Side-chain substitutions in a minibinder designed against AtsE

The target was the AtsE protein from Caulobacterales, or possibly one domain of it, with this sequence: MIPDASTLVVVADGHRARLLEQPRLDGPLHDRPEWLAGLKPRHPHSSGAAPHEGDAHDRAEQAFVKDLAHKLEDVARVHSFDRLILVAPPRALGHLREALPKALADKVVGSDPHERVDATIMTLADVVRAVSHAAAA

The site considered here comprised two helical stretches, neighboring loops and a small part of a strand. The binder was a helical miniprotein of 88 residues that began with this sequence: NSNLTKAEKLILSPFYQRFFELAVSALDILDAAKNGISKEDFEKLEKDMKELLKVYEKIKDQFSEEVKENVNRIRKRYKKLRKKYLSQ

In silico complex, binder last:
């Protein structure tokens, strides 16, 4: 077991994202909102009255996740990390797995299929620990 | 948002966004240049590297050691490419 692997933790829900860095296995998590600079939510255009929203919301979520995947590629090129952990509800998780380029997808060591963007860092640390230990088994 | 700490608000500033843009631009040119580089792309890389290091110096105390090491790797790749380009 090598205790010095760095992990990028991606938390998303199809509208929002949060990145956390874990520089060492089982070490503290650090929020990195600056790593998402320039990433914008995608919303269906609104001119007052609400249009038919089902398909527009689906397209906006998929577009947001594609933007997130591209941002993650840039983050990985600038910040370097060995492992990726994905935390997102099942639909967003599926979109992320589809949108990630192979180089990033190969770094995914596990996932947590739940909506946790608003979770405390203590809760996320427990989630990351559980995912990391399951992957090591 | 109103929940952002003072450091988080500073990090979302134009300086950080500019750093990211310049680093990605430099890496794109460096990656494409593996088999040769046009004069236009080399001139853009030189300009972007100059500004990247200028912006980086203003905010580098906010970066982890891993990011600083990555900036050093970008600098080394640029220096190697520049040496090769100028020797032709």

All structures and effects described here were computed predictions, not measurements. Each design was made from, and compared with, the best one so far, called the incumbent. Substitutions always refer to the binder.

The first design, L27→S + E66→S, put serines into helices 1 and 3. The starting binder could not be placed reliably on the target, so neither original residue had an assignable partner. The design underperformed in silico. Its placement was also uncertain, leaving no contacts to explain the loss.

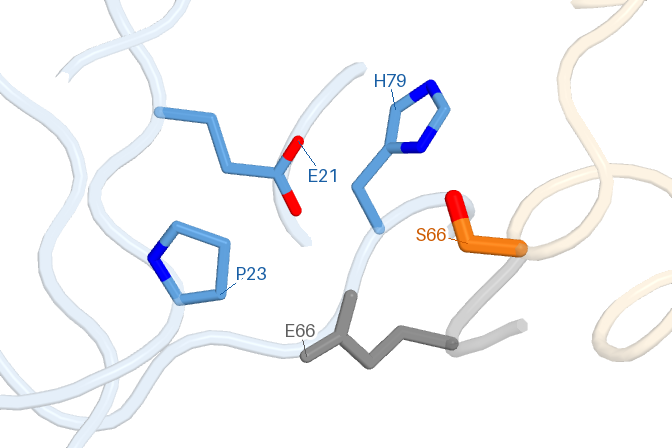
E66→S is shown with target E21, P23 and H79, with the old side chain in gray, the new one in orange and target residues in blue. The close-ups each come from a single predicted structure, whose polar contacts are dashed; the text counts only contacts that most of the models share.

F19→D exchanged an aromatic ring in helix 1, whose partners were unknown, for a short acidic side chain. The calculation disfavored it. No dependable binding mode emerged, although the result suggested that this position was better served by a hydrophobic group than by a charge.

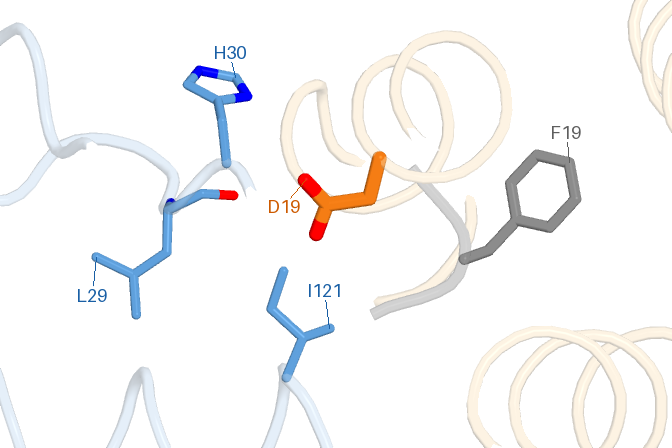
F19→D is shown with target L29, H30 and I121, the old binder superimposed on the new pose.

E66→I + V67→Y altered adjacent residues of helix 3, neither with a defined contact. The calculation rated the design about level with the starting binder, which remained the incumbent. The isoleucine and tyrosine together did not settle the binder into a clear position.

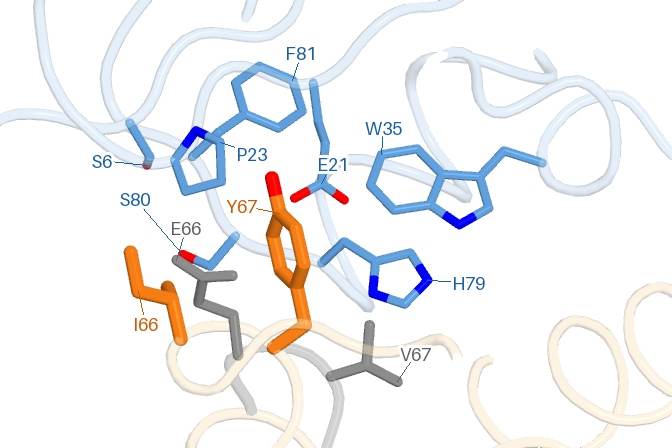
E66→I + V67→Y is shown with target S6, E21, P23, W35, H79, S80 and F81.

F15→T + D31→E + N70→Q removed a ring from helix 1 and lengthened polar side chains in helices 1 and 3, all at positions without known partners. This combination underperformed in silico. Its docking remained unresolved, and the loss could not be traced to any one substitution.

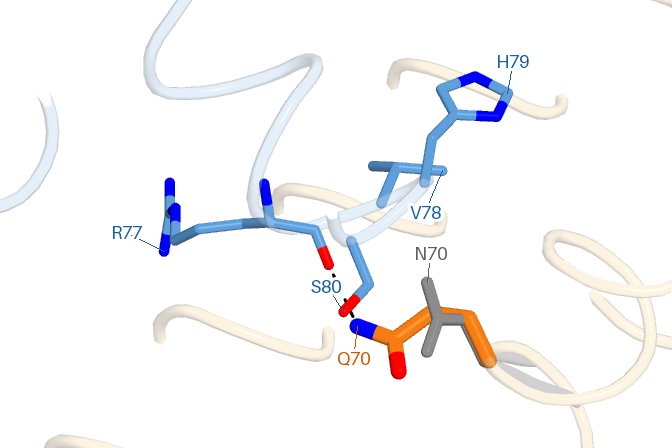
N70→Q is shown with target R77, V78, H79 and S80.

E66→K reversed the charge of a helix 3 residue that had no assigned contact. The calculation favored the design, and it became the incumbent. The binder now adopted a defined position, with K66 forming a salt bridge to target D82. A glutamate would probably have been repelled there, whereas the lysine could help anchor the helix.

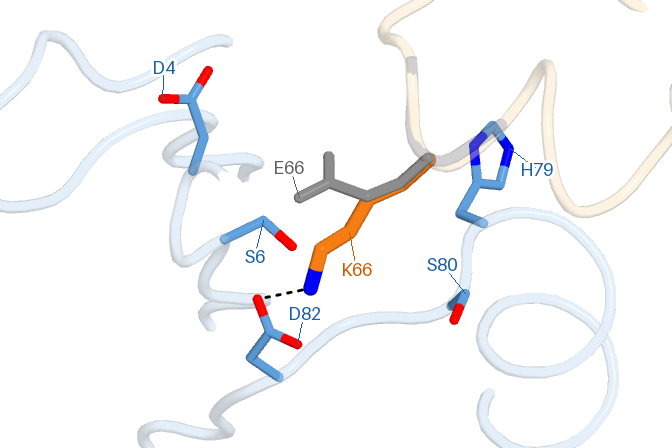
E66→K is shown with target D4, S6, H79, S80 and D82, the old binder superimposed on the new pose.

A7→I + F19→L changed two residues of helix 1, where A7 had grazed target R32 and F19 had rested against target V78. The design was strongly disfavored by the calculation, and the defined binding mode disappeared. Crowding by isoleucine or poorer coverage of the target valine by leucine could have been responsible.

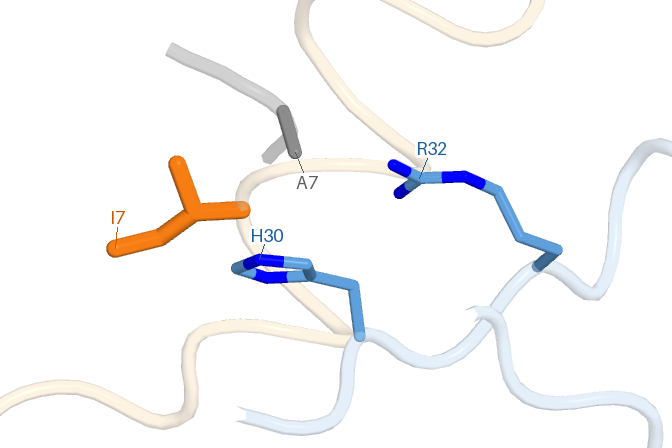
A7→I is shown with target H30 and R32, the variant superimposed on the earlier pose.

Next came Y16→R + R75→K. In helix 1, Y16 had lain against target E34 and W35 and hydrogen-bonded to target W35 and H79, while binder R75 in helix 3 had no consistent partner. The design outperformed the incumbent by a wide margin in silico, and both substitutions were kept. The binder shifted, and R16 formed a salt bridge with target E34 despite the nearby positive charge of target R32. Binder Q17 gained contact with target E34 and A37, and binder F20 with target W35. Because K75 remained unengaged, the new charge pair and reseating of helix 1 were the likelier explanation, although neither substitution was tested alone.

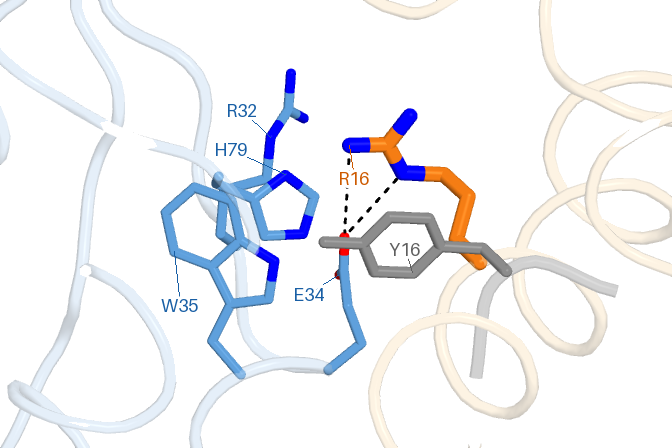
Y16→R is shown with target R32, E34, W35 and H79.

F19→Y added a hydroxyl to the ring that covered target V78. It underperformed in silico. Tyrosine kept that contact and binder L27 also reached the valine, but binder N70 lost its hydrogen bond to target S80. The hydroxyl may have nudged the interface enough to disturb this neighboring interaction.

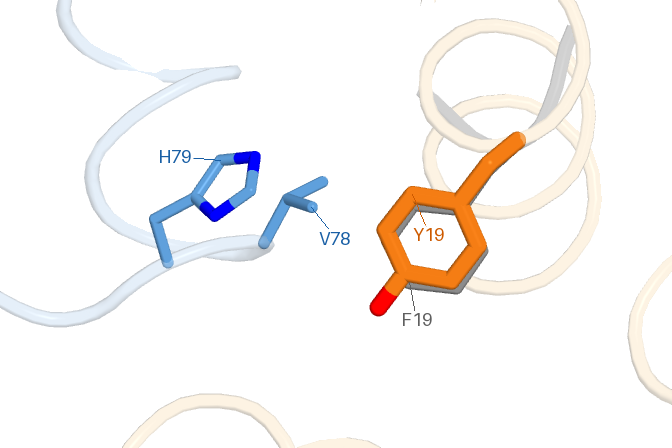
F19→Y is shown with target V78 and H79.

Q17→G + F63→L removed a helix 1 side chain that touched target E34 and A37 and shrank a loop residue that brushed target H79. The calculation favored the pair, which was carried forward. G17 made only marginal contact with target E34, and L63 stayed at the fringe of target H79. These contacts did not account for the gain.

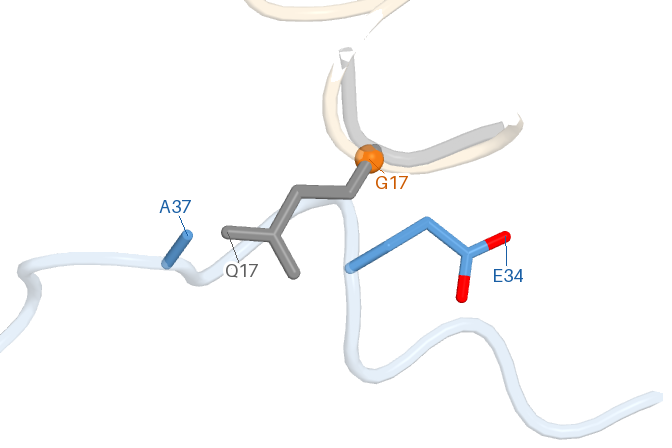
Q17→G is shown with target E34 and A37.

In F20→S + K66→Y + N70→M, the helix 1 phenylalanine had nestled among target W35, D74, V75, V78 and H79. K66 had touched target S80 and paired with target D82, and N70 had hydrogen-bonded to target S80 and the backbone of target V78. The design underperformed severely in silico and could no longer be placed reliably. Removing a hydrophobic anchor, a salt bridge and hydrogen bonds together probably left too little to hold it.

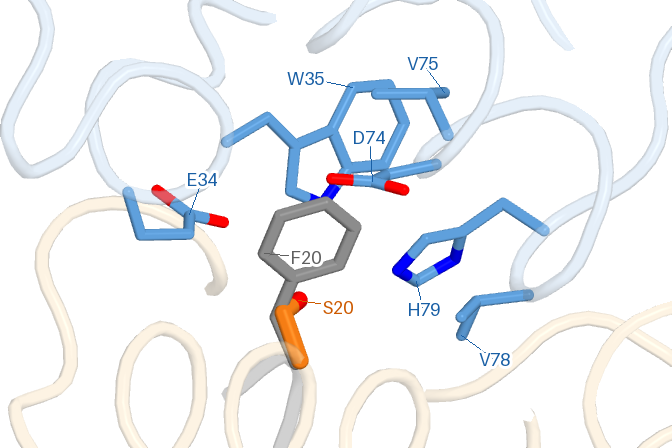
F20→S is shown with target E34, W35, D74, V75, V78 and H79, the variant superimposed on the earlier pose.

F20→L + N70→L replaced the same nestled ring and hydrogen-bonding amide with leucines. The computed outcome was essentially unchanged, so the incumbent stayed. L20 contacted target W35, V75 and V78, and L70 leaned on target V78. Binder S13 gained a hydrogen bond to target E34, binder D28 no longer lay near the like-charged target D74, and binder L27 lost contact with target R77. Gains and losses may have canceled.

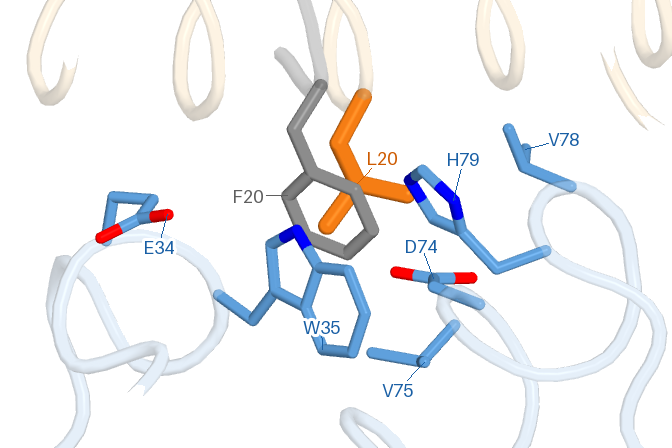
F20→L is shown with target E34, W35, D74, V75, V78 and H79.

F20→L + S64→L + S87→A combined that replacement of the ring with changes at two unengaged serines, one in a loop and one in helix 3. This design outperformed the incumbent in silico and replaced it. L20 again met target W35, V75 and V78, the hydrogen bond from binder S13 reappeared, and binder D28 was again clear of target D74. L64 lightly touched target S6 and P23, while A87 had no steady partner. Binder R16 now lay against target R32, and binder K66 hydrogen-bonded to the backbone of target S80. Leucine thus seemed sufficient at position 20, though the gain could not be assigned to it.

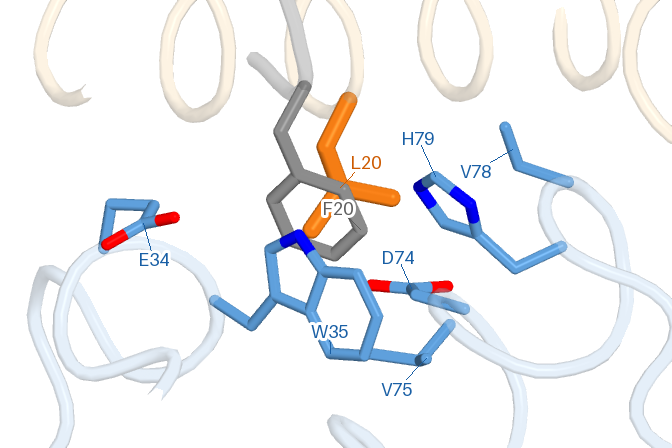
F20→L is drawn among target E34, W35, D74, V75, V78 and H79.

L27→A + N70→S shortened the leucine lying along target R77 and the asparagine bonded to target V78 and S80. The calculation disfavored it heavily. No reliable placement remained, possibly because helices 1 and 3 both lost support on the same stretch of the target.

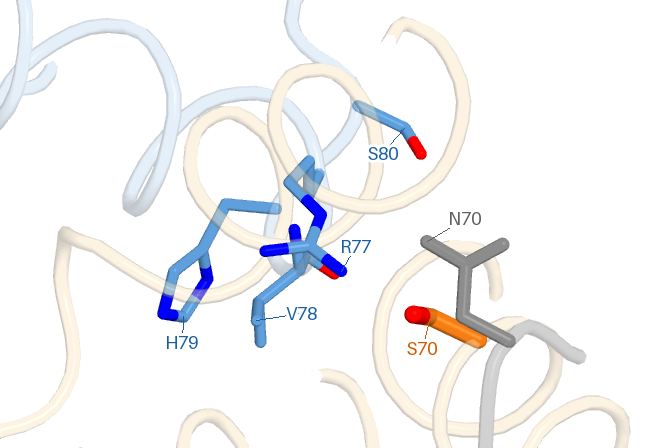
N70→S is shown with target R77, V78, H79 and S80, the variant superimposed on the earlier pose.

N70→S was then made alone, replacing the amide that bonded to target S80 and the backbone of target V78. It underperformed in silico. Serine only skimmed those residues and was apparently too short to preserve the hydrogen bonds. The milder loss than in the preceding design implied that binder L27 also contributed.

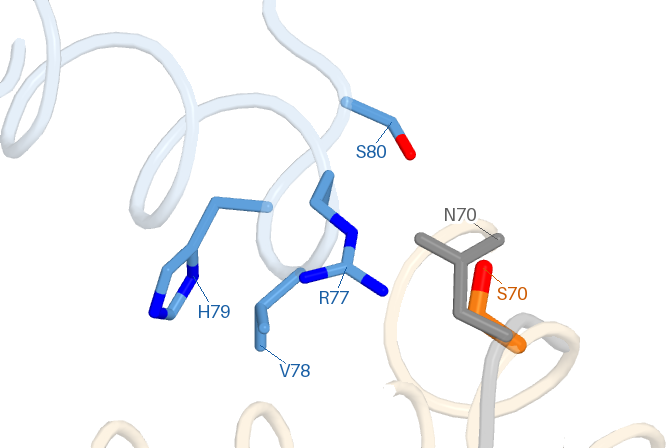
N70→S is shown with target R77, V78, H79 and S80.

N1→E + L27→V + L63→D altered residues that had, respectively, touched target H30, lain along target R77 and grazed target H79. The design fell far below the incumbent in silico, and its position on the target became uncertain. Valine may have lacked the reach of leucine, or the added acids may have been poorly accommodated, but the effects were not separable.

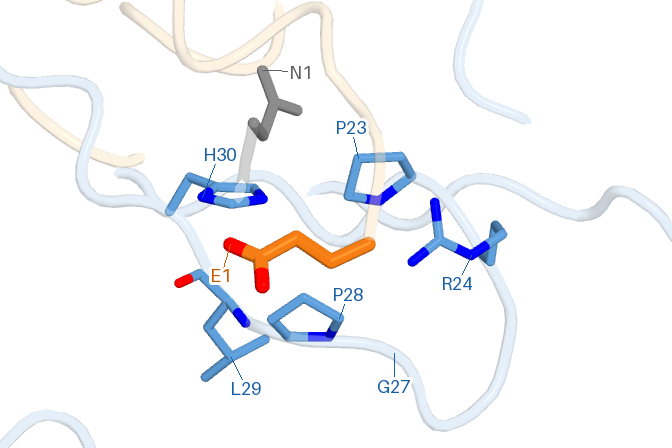
N1→E is shown with target P23, R24, G27, P28, L29 and H30, the variant superimposed on the earlier pose.

F19→T put a small, branched, polar residue in place of the ring that by then contacted target V78 and H79. The calculation disfavored the substitution. Threonine made no lasting contact with the target. Together with the aspartate and tyrosine results, this suggested that the position needed both bulk and a wholly nonpolar side chain.

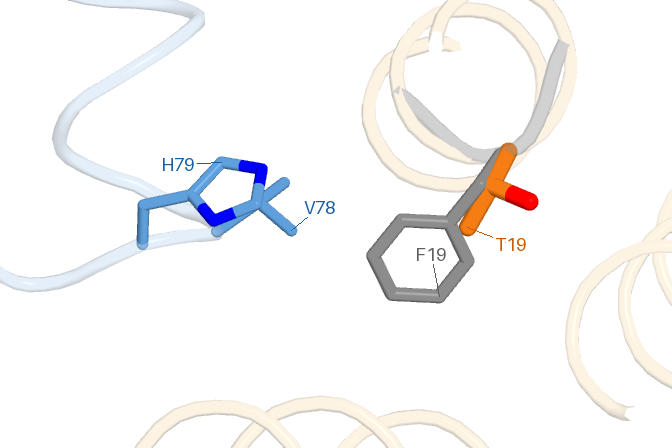
F19→T is shown with target V78 and H79.

L20→I + D31→E made two conservative changes in helix 1, where L20 had sat against target W35, V75 and V78 and D31 had formed a salt bridge with target R77. The design underperformed greatly in silico. I20 touched target W35, V78 and H79 but not V75, E31 lost the salt bridge, and binder R16 no longer rested on target R32. Branching and length apparently mattered even with hydrophobicity and charge preserved, although either substitution could have dominated.

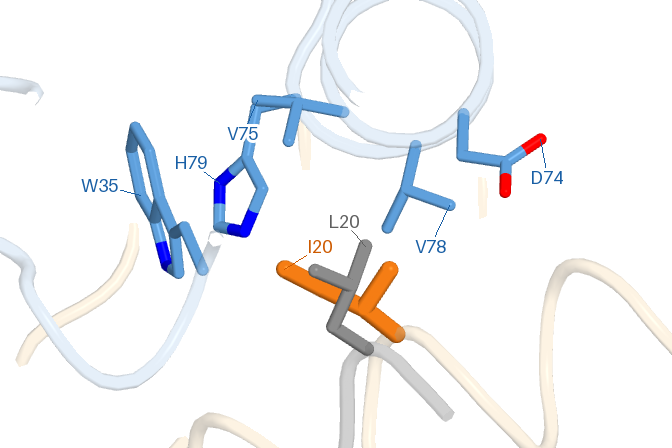
L20→I is shown with target W35, D74, V75, V78 and H79.

L20→N + D28→Y replaced the leucine in that hydrophobic patch and another helix 1 aspartate paired with target R77. The calculation strongly disfavored the combination. N20 hydrogen-bonded to target H79 and Y28 scarcely reached target R77, while binder S13 lost its bond to target E34 and binder F19 its contact with target H79. The new hydrogen bond probably could not repay the loss of nonpolar packing and a salt bridge.

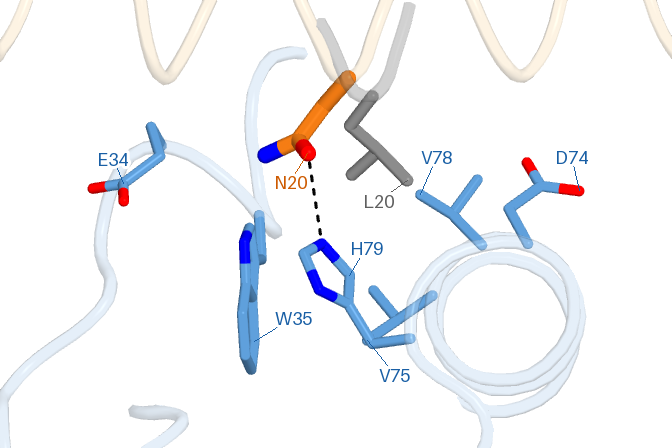
L20→N is shown with target E34, W35, D74, V75, V78 and H79.

L64→S restored the original loop serine where leucine had brushed target S6 and P23. The reversion underperformed in silico. S64 had no persistent partner, and binder K66 lost its hydrogen bonds to target S6 and the backbone of target S80. This isolated a benefit of L64, which may have acted by positioning the nearby lysine.

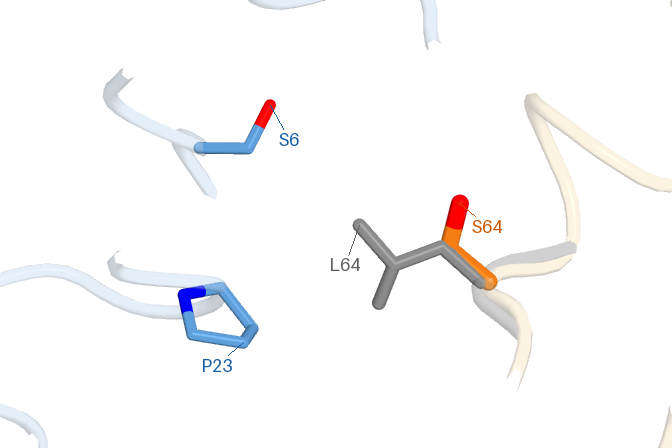
L64→S is shown with target S6 and P23.

The best design overall carried Y16→R + Q17→G + F20→L + F63→L + S64→L + E66→K + R75→K + S87→A. It far outperformed the starting binder in silico, had a confidently predicted interface, and had this sequence: NSNLTKAEKLILSPFRGRFLELAVSALDILDAAKNGISKEDFEKLEKDMKELLKVYEKIKDQLLEKVKENVNRIKKRYKKLRKKYLAQ

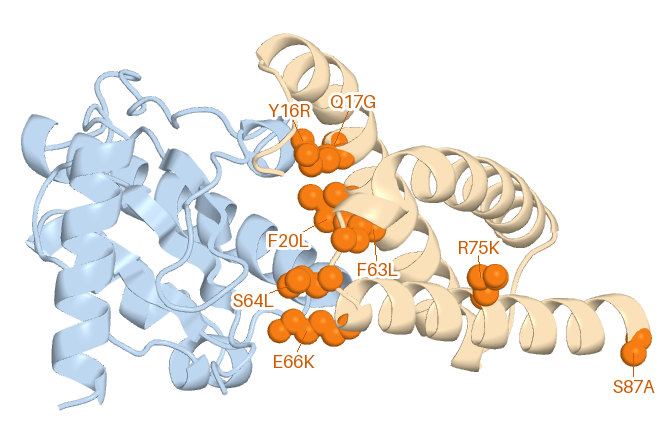
The final complex is shown with the target in pale blue, the binder in pale orange and side chains differing from the start as orange spheres.

The predictions favored a binder that covered target W35, V75, V78 and H79 with a nonpolar face. Phenylalanine at binder position 19 and leucine or phenylalanine at 20 formed its center, supported by binder A23, V24 and V67. Complementary charges surrounded it, with lysine at 66 facing target D82, arginine at 16 beside target E34, and aspartates at 28 and 31 paired with target R77, against which binder L27 also lay. Asparagine at 70 supplied hydrogen bonds to target V78 and S80, serine at 13 bonded to target E34, and leucine was preferred to serine at 64.

The calculation argued against small or polar residues at binder position 19, glutamate at 66 and serine at 70. On the weaker evidence of combined substitutions, it also disfavored polar or beta-branched residues at 20, shorter side chains at 27, and changes that broke the salt bridges to target R77.